# Antibody recognition of a helical surface on a DUF2470 protein

The target was a DUF2470 domain-containing protein from a Gammaproteobacteria bacterium, and the binder was an antibody Fv.

Target sequence: MKKLSEDDKDGIIEHMNSDHPDAVLLYLRHYAKLPLSESGVIVDVEENEIKVKATIRNKNSGELKNAMVVIPLIRRVETIKEAEHVMVEMFLAAKKALEV

Starting design: VH: QVQLQQSDAELVKPGASVKISCKASGYTFTSHMLHWAKQKPEQGLEWIGYIITSKGTAKYNEKFKGKATLTADKSSSTAYMQLNSLTSEDSAVYFCKRSGSGHWGQGTTLTVSS VL: DIQMTQSPASLSVSVGETVTITCRASENIYGRLAWYQQKQGKSPQLLVYAASNLADGVPSRFSGSGSGTQYSLKINSLQSEDFGSYYCQHILASDLTFGGGTRLEIK

All structures and changes in binding described here came from computation, not measurement. The prefixes H: and L: mark the binder's heavy and light chains, each numbered sequentially rather than by an antibody scheme. Target residues have no prefix.

The starting design lay across a largely helical surface. Its heavy chain followed the acidic stretch from D7 to D19, with H:M33 against E14 and H15 and a salt bridge from H:K55 to D10. The light chain met H15, the loop residue H20 and a hydrophobic patch formed by V88, F91 and L92, while L:E27 paired with K81. Each round built on the best design so far, called the working design.

## Round 1: H:S101K

H:S101, in CDR-H3, had no steady contact with the target. The H:S101K variant was predicted to perform better than the starting design and became the working design.

The lysine found no steady partner either. Elsewhere, L:R32 gained V88 but lost a salt bridge to D22, L:I91 packed against H20, L:S94 lost a hydrogen bond to E84, and L:D95 no longer lay near that like charge. Added positive charge may have suited the acidic surface, but no direct contact explained the gain.

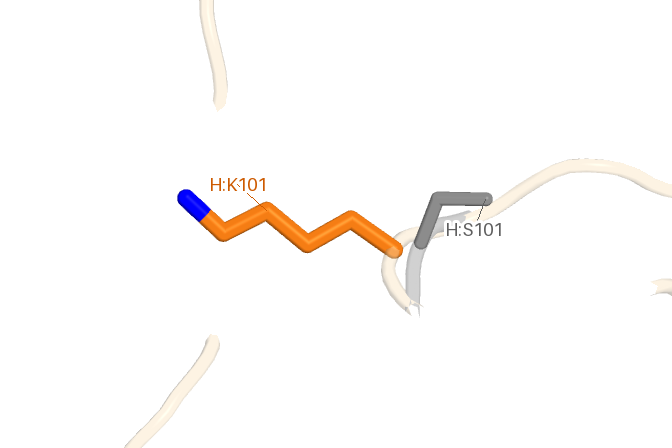
H:S101K, with no target residue near enough to draw; close-ups show old side chains in gray, new ones in orange and target residues in blue. The close-ups each come from a single predicted structure, whose polar contacts are dashed; the discussion ignores those that don't recur across predictions.

## Round 2: H:G100P + L:S94A

H:G100 made a backbone hydrogen bond to D19, and L:S94, in CDR-L3, rested against H15. The predicted call on H:G100P + L:S94A was worse binding, and the pair was dropped.

Alanine kept the H15 contact. Proline, which lacks an amide hydrogen, touched D19 without bonding to it, and H:S99 lost its hydrogen bond to S18. Those losses could explain the result, though the two substitutions were not separated.

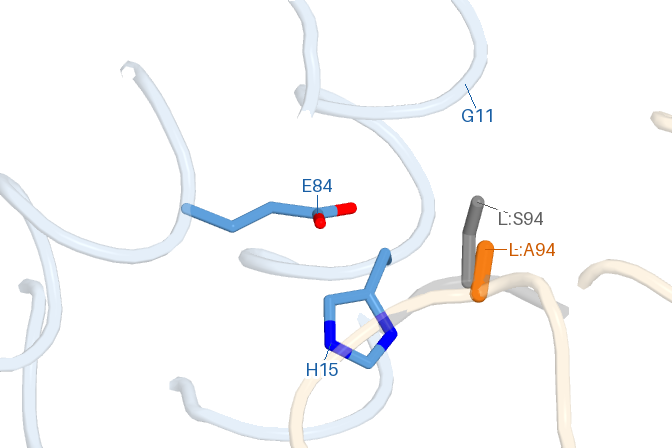
L:S94A with target residues G11, H15 and E84.

## Round 3: H:G100D

The glycine whose backbone bonded to D19 was now replaced by aspartate. Carrying H:G100D, the binder was predicted to interact more weakly than the working design, so glycine stayed.

The backbone bond survived, leaving the contacts uninformative. A carboxylate beside D19 may have been repelled, or the loop may have needed glycine's conformational freedom.

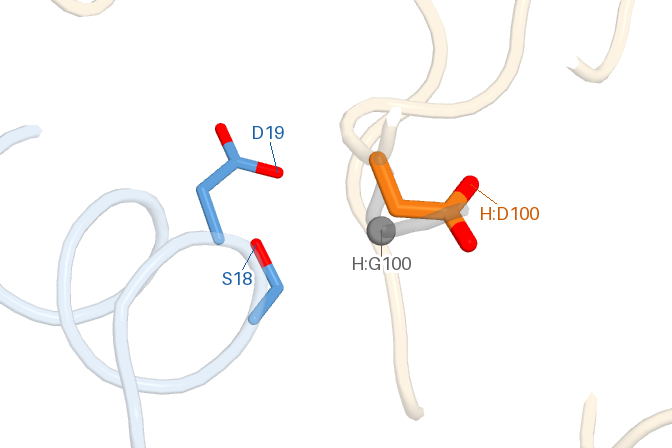
H:G100D with target residues S18 and D19.

## Round 4: H:S99V

H:S99, in CDR-H3, formed a hydrogen bond with S18. In short, H:S99V was predicted to improve binding, and it was carried forward.

Valine packed against S18 instead, while H:M33 gained a backbone hydrogen bond to E14 and H:Y50 reached G11. A small branched side chain seemed to seat the heavy chain more snugly, outweighing a polar bond that water could also supply.

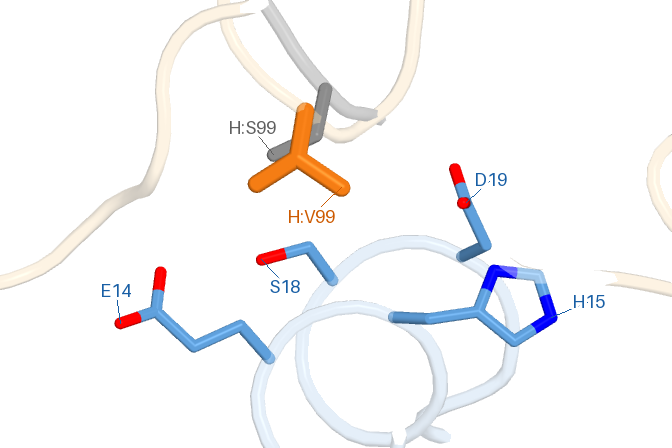
H:S99V with target residues E14, H15, S18 and D19.

## Round 5: L:R32Y

L:R32, in CDR-L1, lay against H20 and V88. L:R32Y was expected to make a looser binder than the working design and was not kept.

Tyrosine retained both contacts and added F91. The extra packing perhaps fell short of repaying the loss of a positive charge near D22.

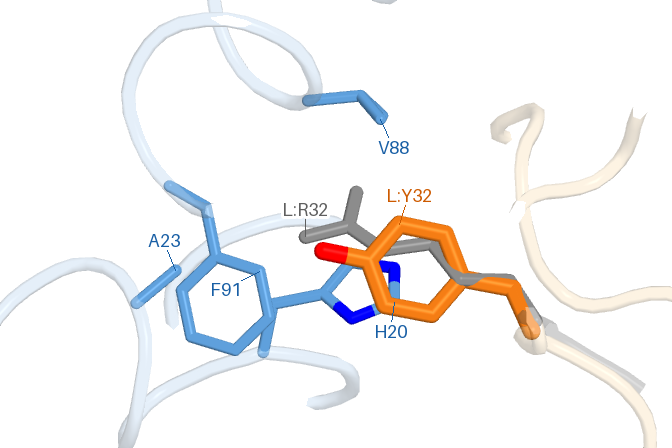
L:R32Y with target residues H20, A23, V88 and F91.

## Round 6: L:A93R + L:L96H

In CDR-L3, L:A93 only grazed H15 and E84, and L:L96 had no steady target contact. The L:A93R + L:L96H variant was predicted to perform far worse than the working design and was discarded.

Arginine formed a salt bridge with E84 but also pressed against the positive K81. Histidine bonded to D19, which H:V99 now touched, and L:R32 regained D22. However, the H:G100 bond to D19 vanished, as did both contacts that the neighbors of H:V99 had gained in round 4. The new polar pairings apparently came at the heavy chain's expense.

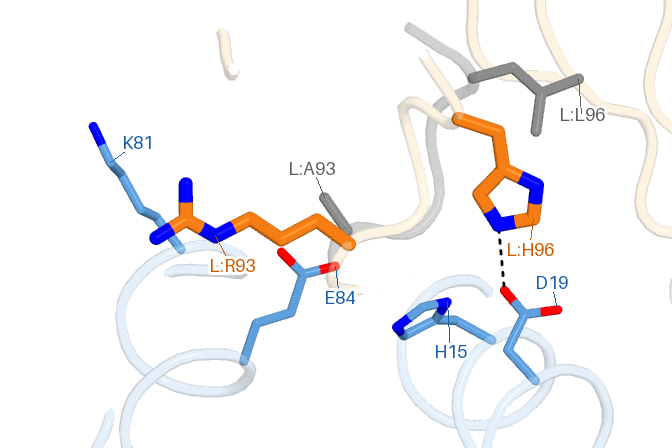
L:A93R + L:L96H with target residues H15, D19, K81 and E84.

## Round 7: L:R32W + L:I91E

L:R32 still touched H20 and V88, while L:I91, in CDR-L3, packed against H20 and made backbone hydrogen bonds to H15 and H20. For L:R32W + L:I91E, the computed call was better binding, and both entered the working design.

Tryptophan spanned M16, H20, A23, V88 and F91, and glutamate kept the isoleucine's contacts. The broad indole ring may have covered enough nonpolar surface to succeed where tyrosine had not, but neither substitution could be credited alone.

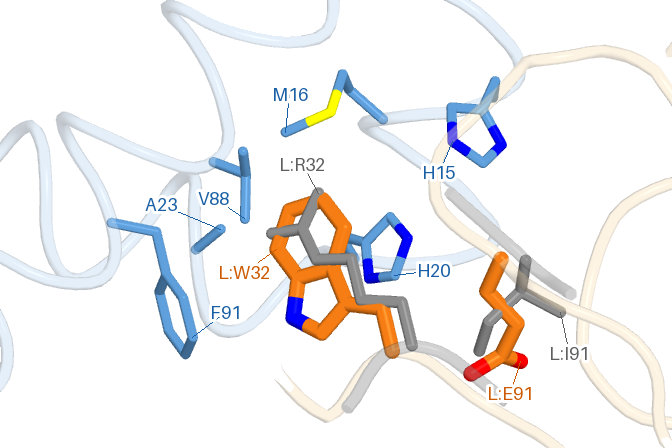
L:R32W + L:I91E with target residues H15, M16, H20, A23, V88 and F91.

## Round 8: L:L96H

L:L96, still without a steady target contact, was changed on its own. With L:L96H, the modelled interaction was far weaker than that of the working design, and leucine remained.

No reliable pose emerged, so new contacts could not be assigned. The leucine may have supported CDR-L3 or the junction between the antibody chains. Histidine here could also have accounted for much of the loss in round 6.

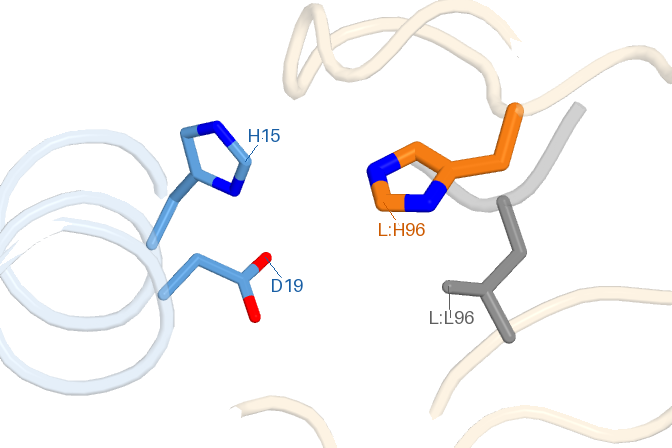
L:L96H with target residues H15 and D19.

## Round 9: L:L92F

L:L92, in CDR-L3, packed against V88 and bonded through its backbone to H15. Put briefly, L:L92F was predicted to bind worse, and it was set aside.

Phenylalanine preserved both interactions and also reached E84 and H85. The contacts showed no clear defect, though a rigid ring beside these polar residues may have fitted less well than leucine.

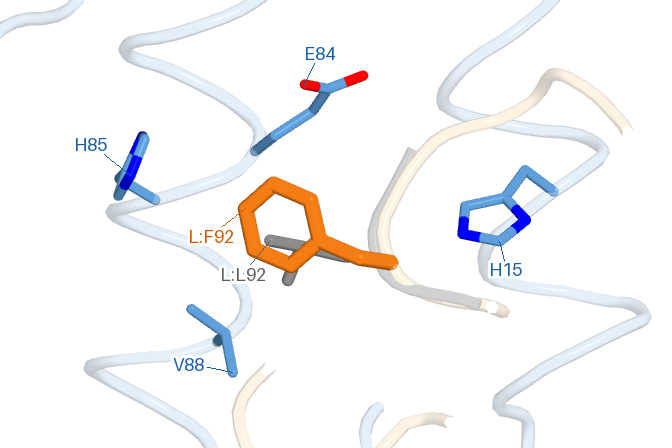
L:L92F with target residues H15, E84, H85 and V88.

## Round 10: L:Y30W + L:A93R

L:Y30, in CDR-L1, covered the target's V88 and L92, while L:A93 brushed H15 and E84. Together, L:Y30W + L:A93R were expected to loosen binding, so the working design stood.

Tryptophan reached nothing that tyrosine had not. Arginine gained a backbone bond to H15 and again paired with E84 while crowding K81. Repulsion may have offset that salt bridge, although neither substitution was tested singly.

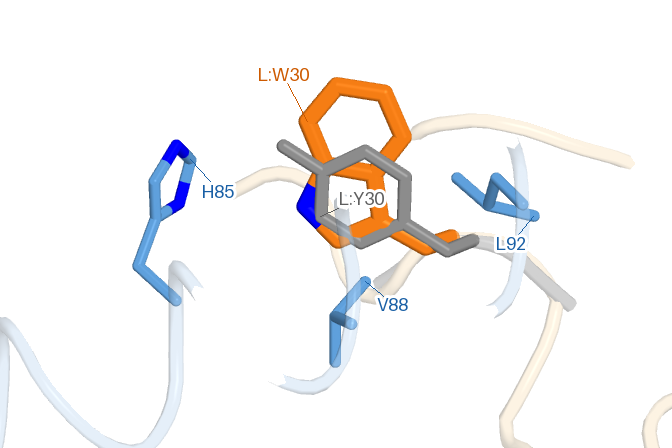
L:Y30W with target residues H85, V88 and L92.

## Round 11: L:L92F + L:S94L

L:L92 engaged H15 and V88, and L:S94 touched only H15. Against the target, L:L92F + L:S94L performed far worse in prediction than the working design and was dropped.

Phenylalanine behaved as before. The new leucine pushed among G11, I12, H15, I80 and E84, with a backbone bond to E84. H:T57 gained a hydrogen bond to D7, but H:Y50 lost G11, H:K55 lost its packing on D10, and L:E91 lost its bond to H15. The added bulk seemed to shift the binder.

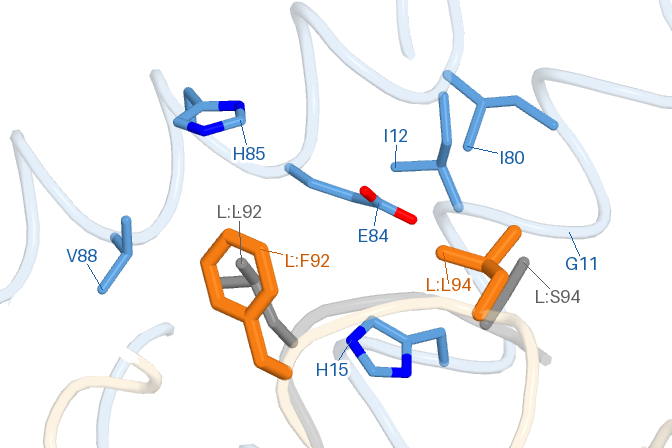
L:L92F + L:S94L with target residues G11, I12, H15, I80, E84, H85 and V88.

## Round 12: H:H32F + H:V99S

H:H32, in CDR-H1, made glancing contact with E14 and S18, and H:V99 packed against S18. The predicted verdict on H:H32F + H:V99S was worse binding, and neither was retained.

Phenylalanine leaned on S18, and serine restored the original hydrogen bond. Given round 4, losing valine was a plausible cause; the ring's own effect remained unknown.

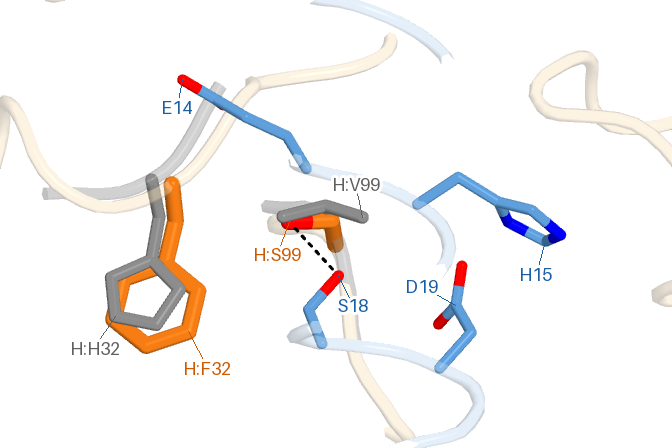
H:H32F + H:V99S with target residues E14, H15, S18 and D19.

## Round 13: L:Y30W + L:S94L

L:Y30 lay over the target's V88 and L92, and L:S94 against H15. Bearing L:Y30W + L:S94L, the binder was computed to interact far more weakly than the working design, which stayed unchanged.

Tryptophan again matched tyrosine's contacts. Leucine took the same position as in round 11, and once more H:T57 bonded to D7 while H:Y50 left G11. The recurrence pointed toward the shared substitution.

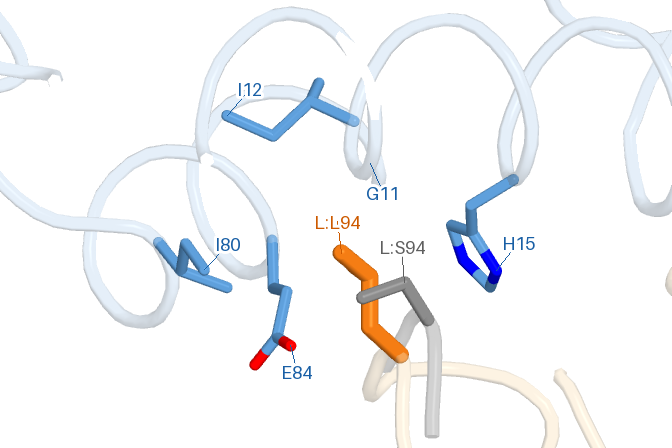
L:S94L with target residues G11, I12, H15, I80 and E84.

## Round 14: L:S94L

The serine beside H15 was now replaced alone. The short version for L:S94L was far worse predicted binding, and serine was kept.

Leucine made the same contacts, with the same changes at H:T57 and H:Y50, and L:W32 lost M16. This substitution was thus sufficient for a large predicted loss. It probably acted as a wedge, touching more of the target while displacing better-fitting neighbors.

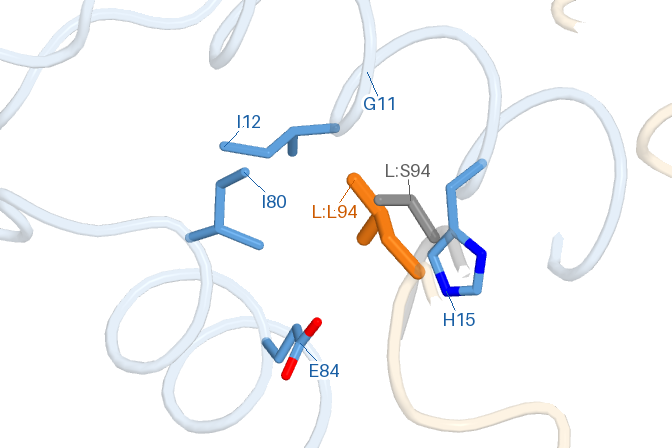
L:S94L with target residues G11, I12, H15, I80 and E84.

## Round 15: L:W32L

L:W32 spanned M16, H20, A23, V88 and F91. L:W32L was predicted to give a looser binder than the working design and was not adopted.

Leucine reached only H20 and V88. Since L:E91 was unchanged, this supported a contribution from the indole itself: the site seemed to reward breadth as well as hydrophobicity.

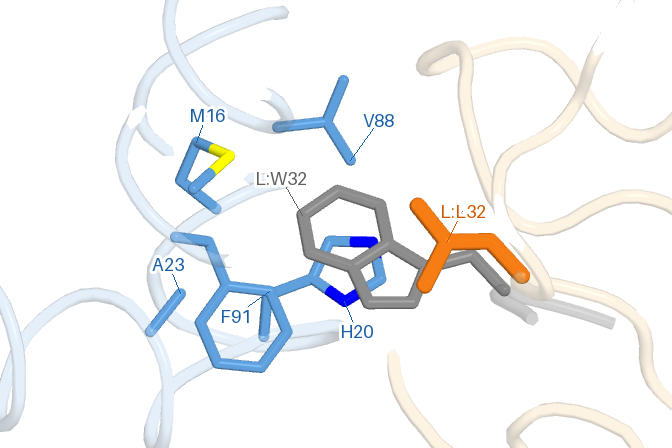
L:W32L with target residues M16, H20, A23, V88 and F91.

## What the target favored

The best design came from round 7 and carried H:S99V + H:S101K + L:R32W + L:I91E.

Final design: VH: QVQLQQSDAELVKPGASVKISCKASGYTFTSHMLHWAKQKPEQGLEWIGYIITSKGTAKYNEKFKGKATLTADKSSSTAYMQLNSLTSEDSAVYFCKRVGKGHWGQGTTLTVSS VL: DIQMTQSPASLSVSVGETVTITCRASENIYGWLAWYQQKQGKSPQLLVYAASNLADGVPSRFSGSGSGTQYSLKINSLQSEDFGSYYCQHELASDLTFGGGTRLEIK

It was predicted to bind far better than the starting design, with a confidently modelled interface. In that model, H:K101 also bonded to the backbone of D19.

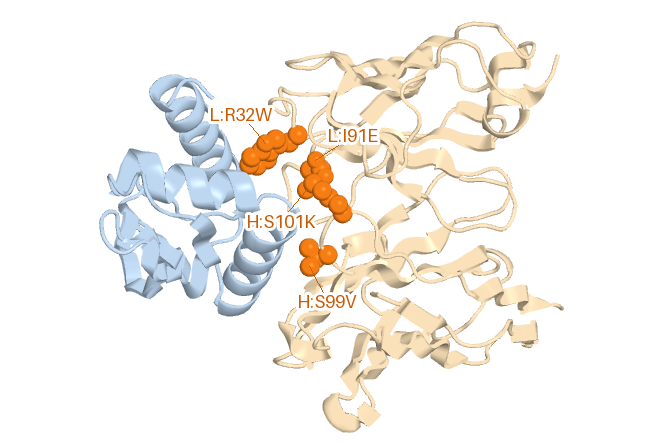
The final complex, with the target in pale blue, the binder in pale orange and side chains that differ from the start as orange spheres.

The predictions favored a broad tryptophan at L:32 over the surface from M16 and H20 to F91, accompanied by L:E91. Along the acidic stretch, they favored valine at H:99 against S18, glycine at H:100 beside D19 and lysine at H:101. Backbone bonds from L:91 and L:92 held H15 and H20, and L:Y30 covered V88 and L92. H:M33 and the salt bridges from H:K55 and L:E27 persisted but were never varied.

CDR-L3 fared best with leucine at L:92 and L:96 and a small serine at L:94. The predictions argued most strongly against leucine at L:94 and histidine at L:96, and also against phenylalanine at L:92, aspartate at H:100, and tyrosine or leucine at L:32. Arginine at L:93, near K81, appeared only in poorer combinations. Added contacts tended to be favored only when they left the surrounding fit intact.